A valine in a target loop, held between three phenylalanines of an antibody Fv, was the most distinctive residue of this site on a nonstructural protein (possibly one domain of it) from unclassified Microviridae. All structures and binding effects described here were computed, not observed.

Target sequence: MALLVFSVHDTKVGAYANPFFVRTRGEAVRSFSDACQDDSLPFKRHPGDYVLYLVGSWDETSGRIVGRETGPERVLGADEL

Starting design: VH: EVQLVQSGAEVKKPGASVKVSCKASGYTFTDYFIHWVRQAPGQGLEWIGGINLEDDLTFYRRKFQGRVTMTADTSTSTVYMELSSLRSEDTAVYYCARVTEYSKYTLAYWGQGTLVTVSS VL: DVQVTQSPSSLSASVGDRVTITCRSSQSIKYPLLKIYVSWYLHKPGKAPQLLIYEASNRASGVPDRFSGSGSGTDFTLTISSLQPEDFATYYCQQSILFELTFGQGTKVEIK

This is the structural model for those sequences.
Amino acid sequence: MALLVFSVHDTKVGAYANPFFVRTRGEAVRSFSDACQDDSLPFKRHPGDYVLYLVGSWDETSGRIVGRETGPERVLGADEL
Amino acid sequence: EVQLVQSGAEVKKPGASVKVSCKASGYTFTDYFIHWVRQAPGQGLEWIGGINLEDDLTFYRRKFQGRVTMTADTSTSTVYMELSSLRSEDTAVYYCARVTEYSKYTLAYWGQGTLVTVSS
Amino acid sequence: DVQVTQSPSSLSASVGDRVTITCRSSQSIKYPLLKIYVSWYLHKPGKAPQLLIYEASNRASGVPDRFSGSGSGTDFTLTISSLQPEDFATYYCQQSILFELTFGQGTKVEIK
């Protein structure tokens, strides 16, 4: 099928971090949630600054990256964990 | 053609503040982040923070949080970095740098540097 | 917090030598959302730093072919295939994770 493309938005900087690719939304949420519990990462120190977004998809067959028509979809903030 | 021209050297006493300017030219000022980096004598490069000029947002390395303020004047295409409560270890050359057109964290164009000396 | 360590801290070399500098991050990369991006800079006293390599392996505009970068994960390498007189300088790697920039301590390349 396709990979989903996610990014973490840093609201203090006003930018999206470099994207990452996973098979499912659940995988992205699990990865983000685990990272938010890691003391070595800024998510735990400043959870209000970071929000996980779904930004598009990657089609492995065609090699195309497709953004969302309505822009990035908010999934959850680090402060919701 | 991208140029960043910084203000001149400063001599300050401990406890004072310093404000360094960085005037940009040769591109659309608000399209790119500006970062600040310093180098103390005999030391390596140290990132201080940056400013998102499109959204007027600032972000600072934790070490400097509470002592540094970055501002901009779009009418003069100038970024300012102010460092307060100066200590002798703040003696350094301070650089402003603009990012590349394809990242927010790769520093392609650098100002000439501003020496700030903090001495009793 | 994340530490970025360069090796060696200094080296002596002759014109024509092959020089290799390494950069290692203490950051864990076990999460898919983390990728370490590395840039390399050249810095001479009294001058502004100069970007050499970005995103680990891409040469910046105007940088000679003798400079190359490689690596992935947490380990990155800058190579100068044949050192020239103008290459005696201090070299810095710079890591970026989530818009936080960290420089290595620098590697001084001196004439032997």

Binder residues carry H: or L: for the heavy or light chain and are numbered sequentially along each; unprefixed residues are the target's. Initially H:Phe33, H:Phe59 and L:Phe99 surrounded that valine, Val13, while CDR-L1 lay against the helix bearing Phe32 and Ala35.

The first trial put phenylalanine in place of L:Tyr31, isoleucine in place of L:Leu33 and valine in place of L:Phe99. The modelled interface deteriorated sharply, leaving no reliable pose. Phenylalanine lacked the hydroxyl for tyrosine's hydrogen bond to Asp38, and valine probably could not span L:Phe99's patch from Asp10 to Ala17.

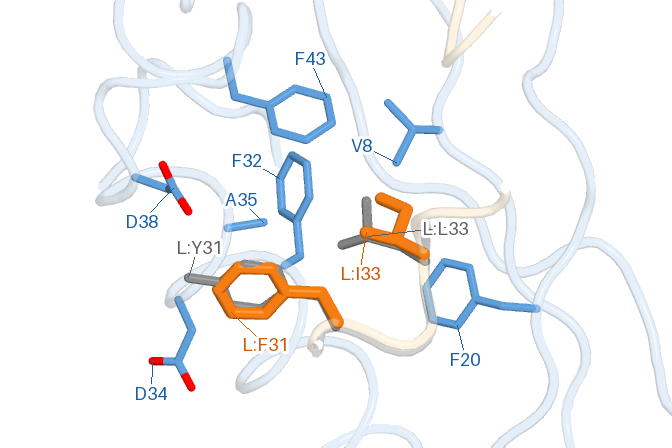
Phenylalanine at L:31 and isoleucine at L:33 near Phe32 and Asp38, with old side chains gray, new ones orange and target residues blue. In every panel, a dashed line is a polar contact in that particular model; only those that persist from model to model count as bonds in the text.

Proline in place of both H:Asn52 and L:Tyr31, with isoleucine in place of L:Leu98, gave a large predicted loss. The pose was uncertain, but prolines seemed unlikely to preserve the hydrogen bonds to Asp38 and the backbone of Val13 and Gly14.

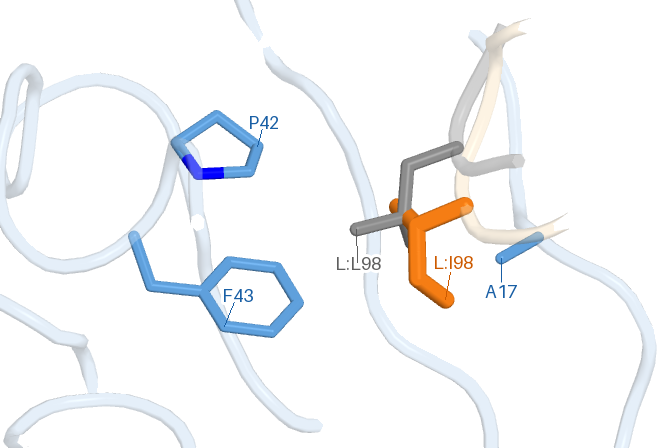
Isoleucine at L:98 with Ala17, Pro42 and Phe43.

Next came tyrosine in place of H:Phe59, aspartate in place of L:Leu34 and asparagine in place of L:Leu98. The predicted loss was large, and the binder could not be placed with confidence. The leucines had covered Leu41, Pro42 and Phe43, a nonpolar surface presumably ill suited to polar replacements.

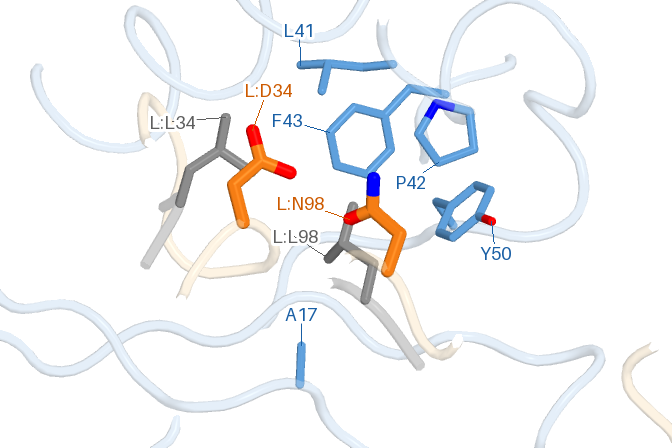
Asparagine at L:98 and aspartate at L:34, overlaid on the earlier pose near Leu41 and Phe43.

With phenylalanine in place of L:Tyr31 and serine in place of L:Leu34, the modelled interface deteriorated. No dependable pose emerged, though losing the Asp38 hydrogen bond or the packing against Leu41 could have contributed.

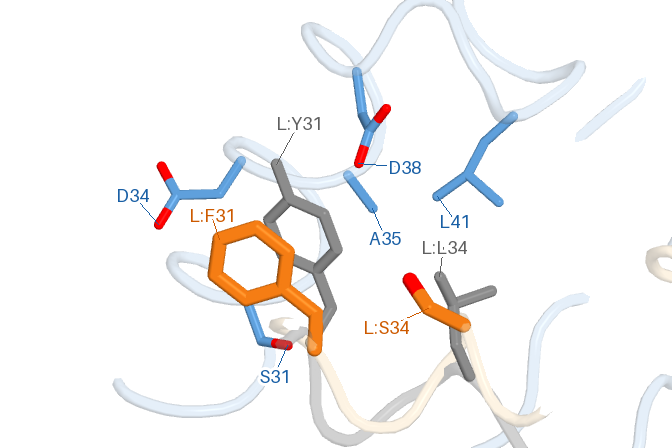
Phenylalanine at L:31 and serine at L:34 with Asp38 and Leu41.

Lysine in place of H:Leu57, threonine in place of L:Tyr37 and leucine in place of L:Ile97 produced a predicted gain. The lysine kept the contact with Lys12, reached Val13 and hydrogen-bonded to the Thr11 backbone. L:Leu97 took over Pro42 from L:Leu98, which now met Tyr50. These additions apparently outweighed the loss of the tyrosine's contact with Asn18, and all three changes were carried forward.

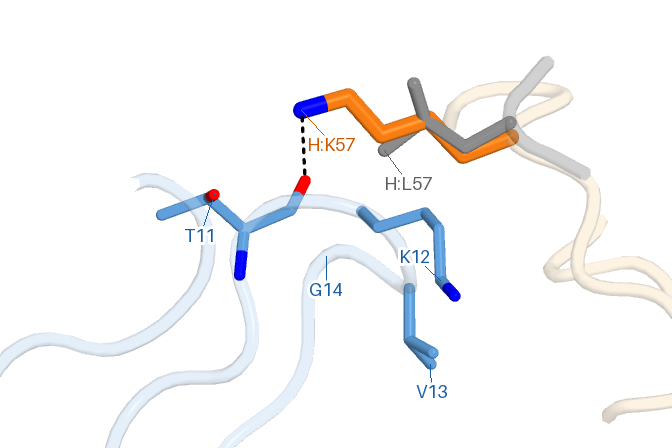
Lysine at H:57 beside Thr11, Lys12, Val13 and Gly14.

On this background, arginine in place of H:Phe33, lysine in place of L:Tyr31 and asparagine in place of L:Phe99 brought a large predicted loss. The pose was unresolved; stripping aromatic rings from Val13 and the helix was a plausible cause.

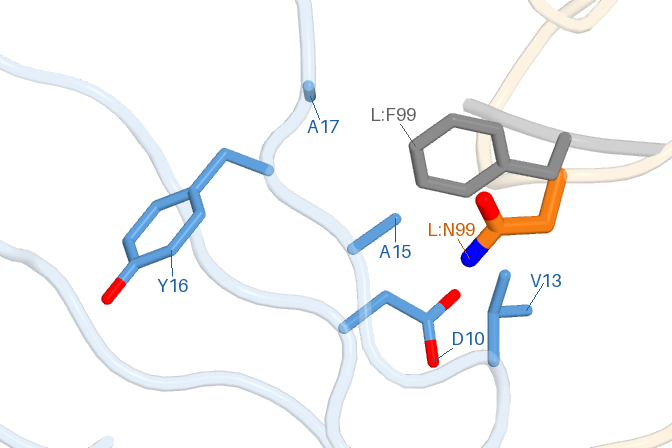
Asparagine at L:99, overlaid on the earlier pose near Val13 and Tyr16.

Serine in place of H:Asn52, tryptophan in place of H:Asp55 and valine in place of L:Leu34 made the modelled interface deteriorate greatly. Tryptophan reached Ala15, but serine dropped the backbone hydrogen bonds to Val13 and Gly14, and the shorter valine lost Phe43. H:Phe33 and H:Lys57 also left Val13, suggesting a loosened hold on the loop.

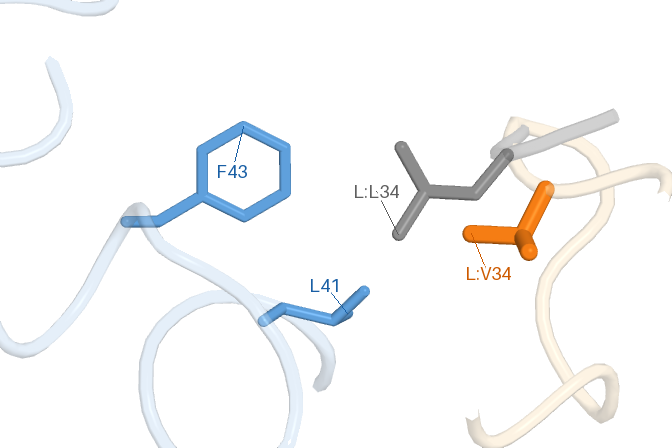
Valine at L:34 with Leu41 and Phe43.

The next trial combined asparagine in place of H:Phe33 with phenylalanine in place of both L:Leu34 and L:Leu98, for a large predicted loss. L:Phe98 extended to Val8, Asp10 and Ala17, yet L:Phe34 lost Phe43, and H:Asn33 traded packing on Val13 for a backbone hydrogen bond. The new contacts seemingly could not repay the lost nonpolar cover.

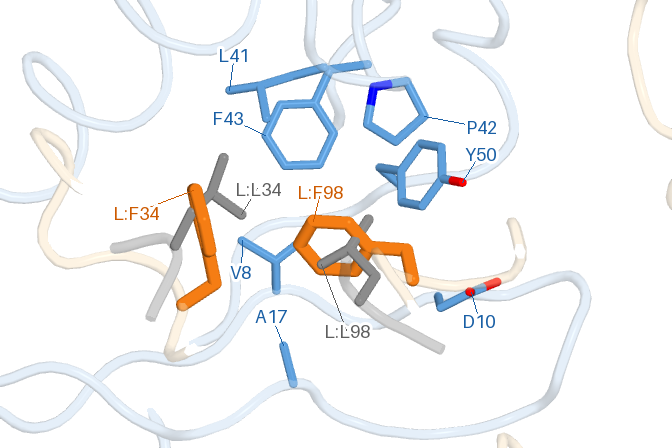
Phenylalanines at L:98 and L:34 with Val8, Leu41, Phe43 and Tyr50.

Glutamine in place of H:Asp55, aspartate in place of H:Phe59 and histidine in place of L:Leu33 caused a large predicted loss, without a trustworthy pose. Polar groups probably fitted poorly where phenylalanine had covered Val13 and leucine had met Phe20 and Phe32.

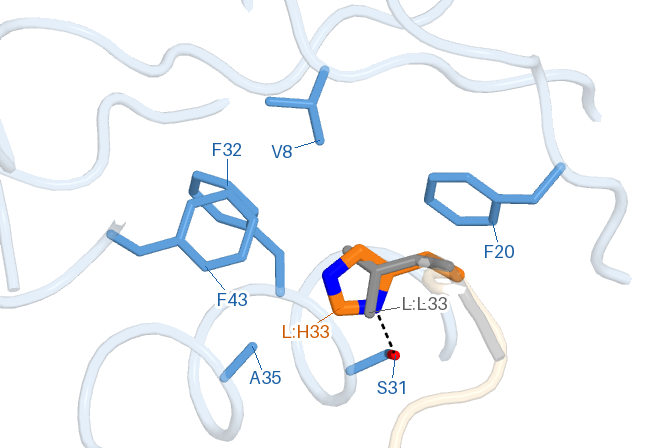
Histidine at L:33 with Phe20, Ser31 and Phe32.

With arginine in place of H:Asp55 and asparagine in place of H:Tyr105, the modelled interface improved, and both changes were kept. The contacts did not explain why: arginine only grazed Gly14, and asparagine gave up the tyrosine's hydrogen bond and packing with Asn18.

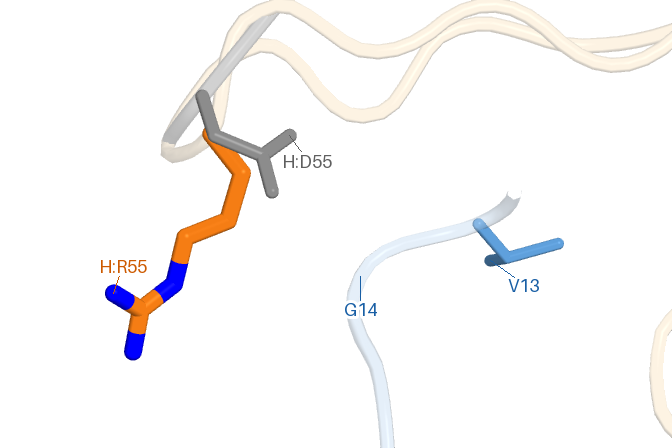
Arginine at H:55 near Val13 and Gly14.

Serine in place of H:Thr58, aspartate in place of L:Ile29 and arginine in place of L:Glu100 yielded a predicted gain. Where glutamate had made no steady contact, arginine formed a salt bridge with Asp10. Serine merely brushed Lys12 and aspartate had no lasting partner, so the charge pairing was the likeliest explanation, although it was never tested alone. All three changes were retained.

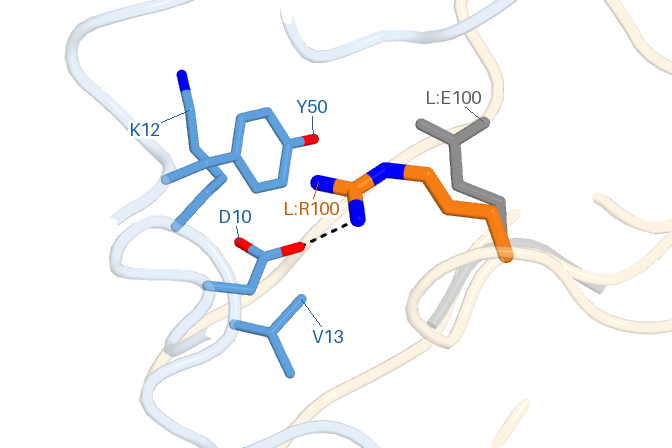
Arginine at L:100 with Asp10, Lys12, Val13 and Tyr50.

Phenylalanine in place of H:Tyr102 and threonine in place of L:Asn58 left the modelled interface essentially unchanged. Neither position engaged the target before or after, and the best design so far stood.

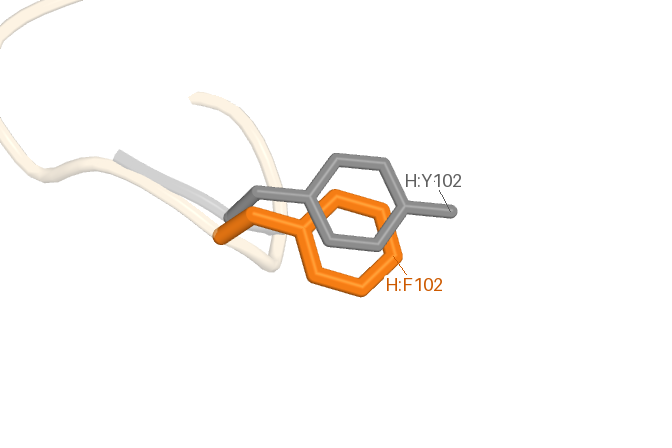
Phenylalanine at H:102, with no target residue near enough to draw.

Glutamine in place of H:Asn52, with tyrosine in place of both H:Phe59 and L:Phe99, led to a large predicted loss. Glutamine kept the backbone bond to Gly14 but lost that to Val13, L:Tyr99 gained one to Tyr16 while leaving Asp10, and H:Lys57 released Thr11. The loop appeared sensitive even to small enlargements of its partners.

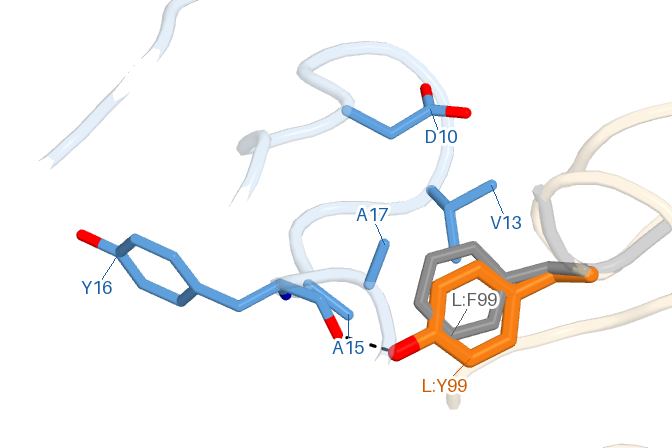
Tyrosine at L:99 with Asp10, Val13 and Tyr16.

Tyrosine in place of both H:Lys57 and L:Phe99 was then joined by methionine in place of H:Phe59. The modelled interface deteriorated severely, with no credible pose. Each replaced residue had touched Val13, so disturbed packing there was a possible cause.

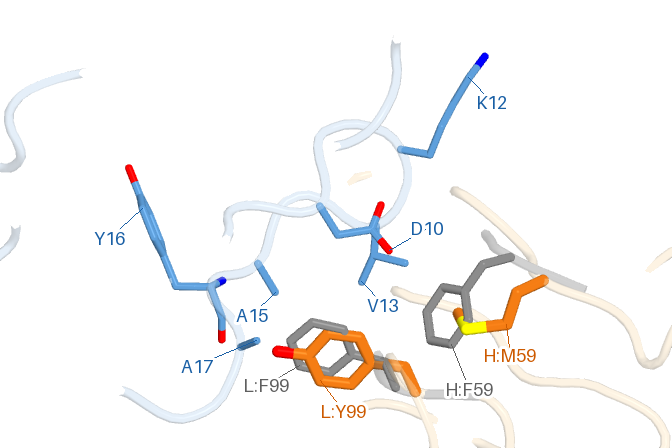
Tyrosine at L:99 and methionine at H:59 with Lys12, Val13 and Ala15.

Serine in place of L:Tyr31, tyrosine in place of L:Leu34 and methionine in place of L:Leu97 gave a predicted loss. The small serine surrendered the Asp38 hydrogen bond and the packing along Asp34, Ala35 and Leu41. L:Tyr34 lost Phe43, and methionine's shift from Pro42 to Leu41 and Phe43 apparently did not compensate.

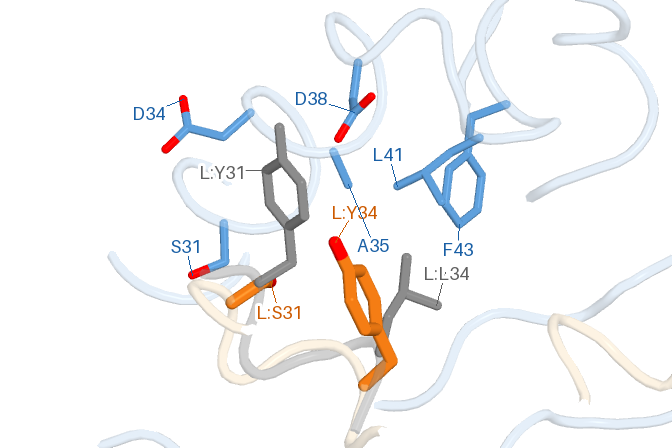
Serine at L:31 and tyrosine at L:34 with Ala35, Asp38 and Leu41.

With arginine in place of both L:Tyr31 and L:Leu98, the modelled interface deteriorated sharply. L:Arg31 formed a salt bridge with Asp38 but lacked the ring's packing, while L:Arg98 lost Pro42. Setting a charge against Phe43 and Tyr50 may also have been costly.

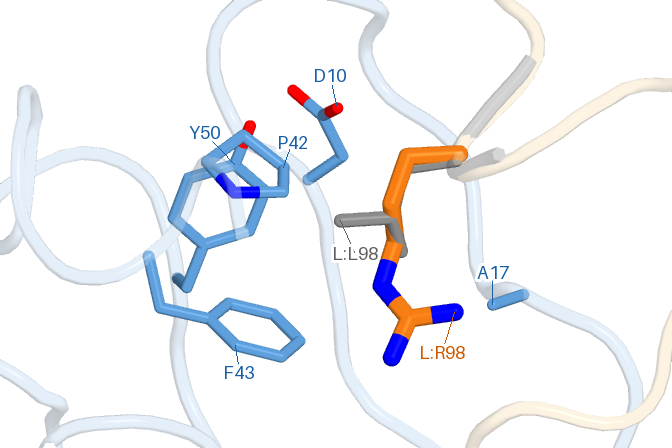
Arginine at L:98 with Pro42, Phe43 and Tyr50.

Methionine in place of H:Phe33 and proline in place of L:Leu98 resulted in a large predicted loss. Methionine still touched Val13, but proline met only Ala17, abandoning Pro42, Phe43 and Tyr50, which probably left that hydrophobic patch underfilled.

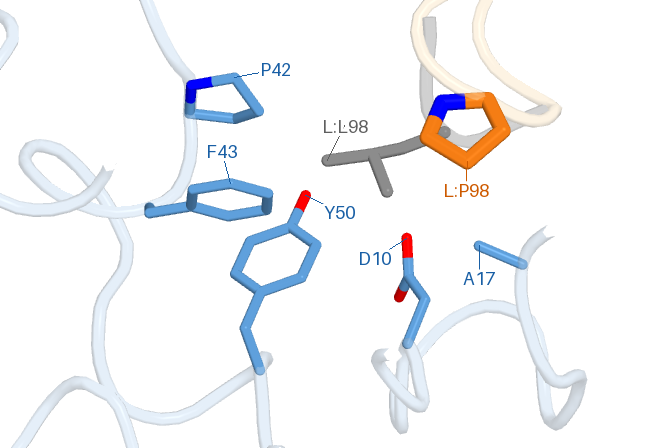
Proline at L:98 with Ala17, Pro42, Phe43 and Tyr50.

The best design overall came from the eleventh trial and represented a large predicted gain over the start. It carried H:Arg55, H:Lys57, H:Ser58, H:Asn105, L:Asp29, L:Thr37, L:Leu97 and L:Arg100.

Final design: VH: EVQLVQSGAEVKKPGASVKVSCKASGYTFTDYFIHWVRQAPGQGLEWIGGINLERDKSFYRRKFQGRVTMTADTSTSTVYMELSSLRSEDTAVYYCARVTEYSKNTLAYWGQGTLVTVSS VL: DVQVTQSPSSLSASVGDRVTITCRSSQSDKYPLLKITVSWYLHKPGKAPQLLIYEASNRASGVPDRFSGSGSGTDFTLTISSLQPEDFATYYCQQSLLFRLTFGQGTKVEIK

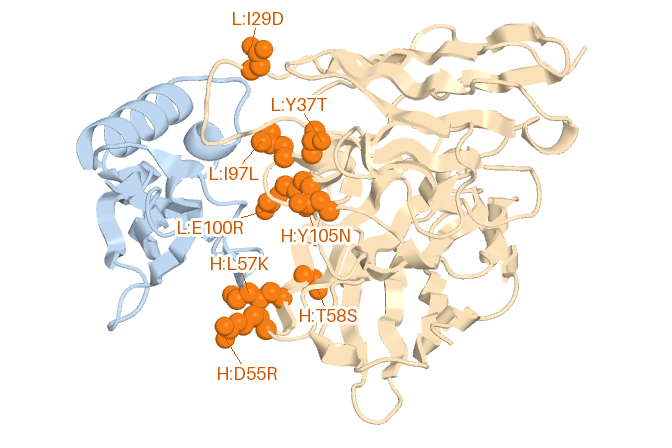
The whole final complex, with the target pale blue, the binder pale orange and side chains that differ from the start as orange spheres.

Because changes always came in groups, preferences at single positions remained inferences. Around Val13, the predictions favored phenylalanines at H:33, H:59 and L:99, with asparagine at H:52 and lysine at H:57 hydrogen-bonding to the loop's backbone, and arginine at L:100 pairing with Asp10. Across the nonpolar surface of Phe20, Phe32, Leu41, Pro42, Phe43 and Tyr50, they favored leucines at L:33, L:34, L:97 and L:98, flanked by a tyrosine at L:31 that offered both a ring for packing and a hydroxyl for Asp38. They disfavored designs that put polar or charged side chains at the hydrophobic positions, introduced prolines at contact sites or resized the central side chains, even when a new hydrogen bond or salt bridge appeared in exchange.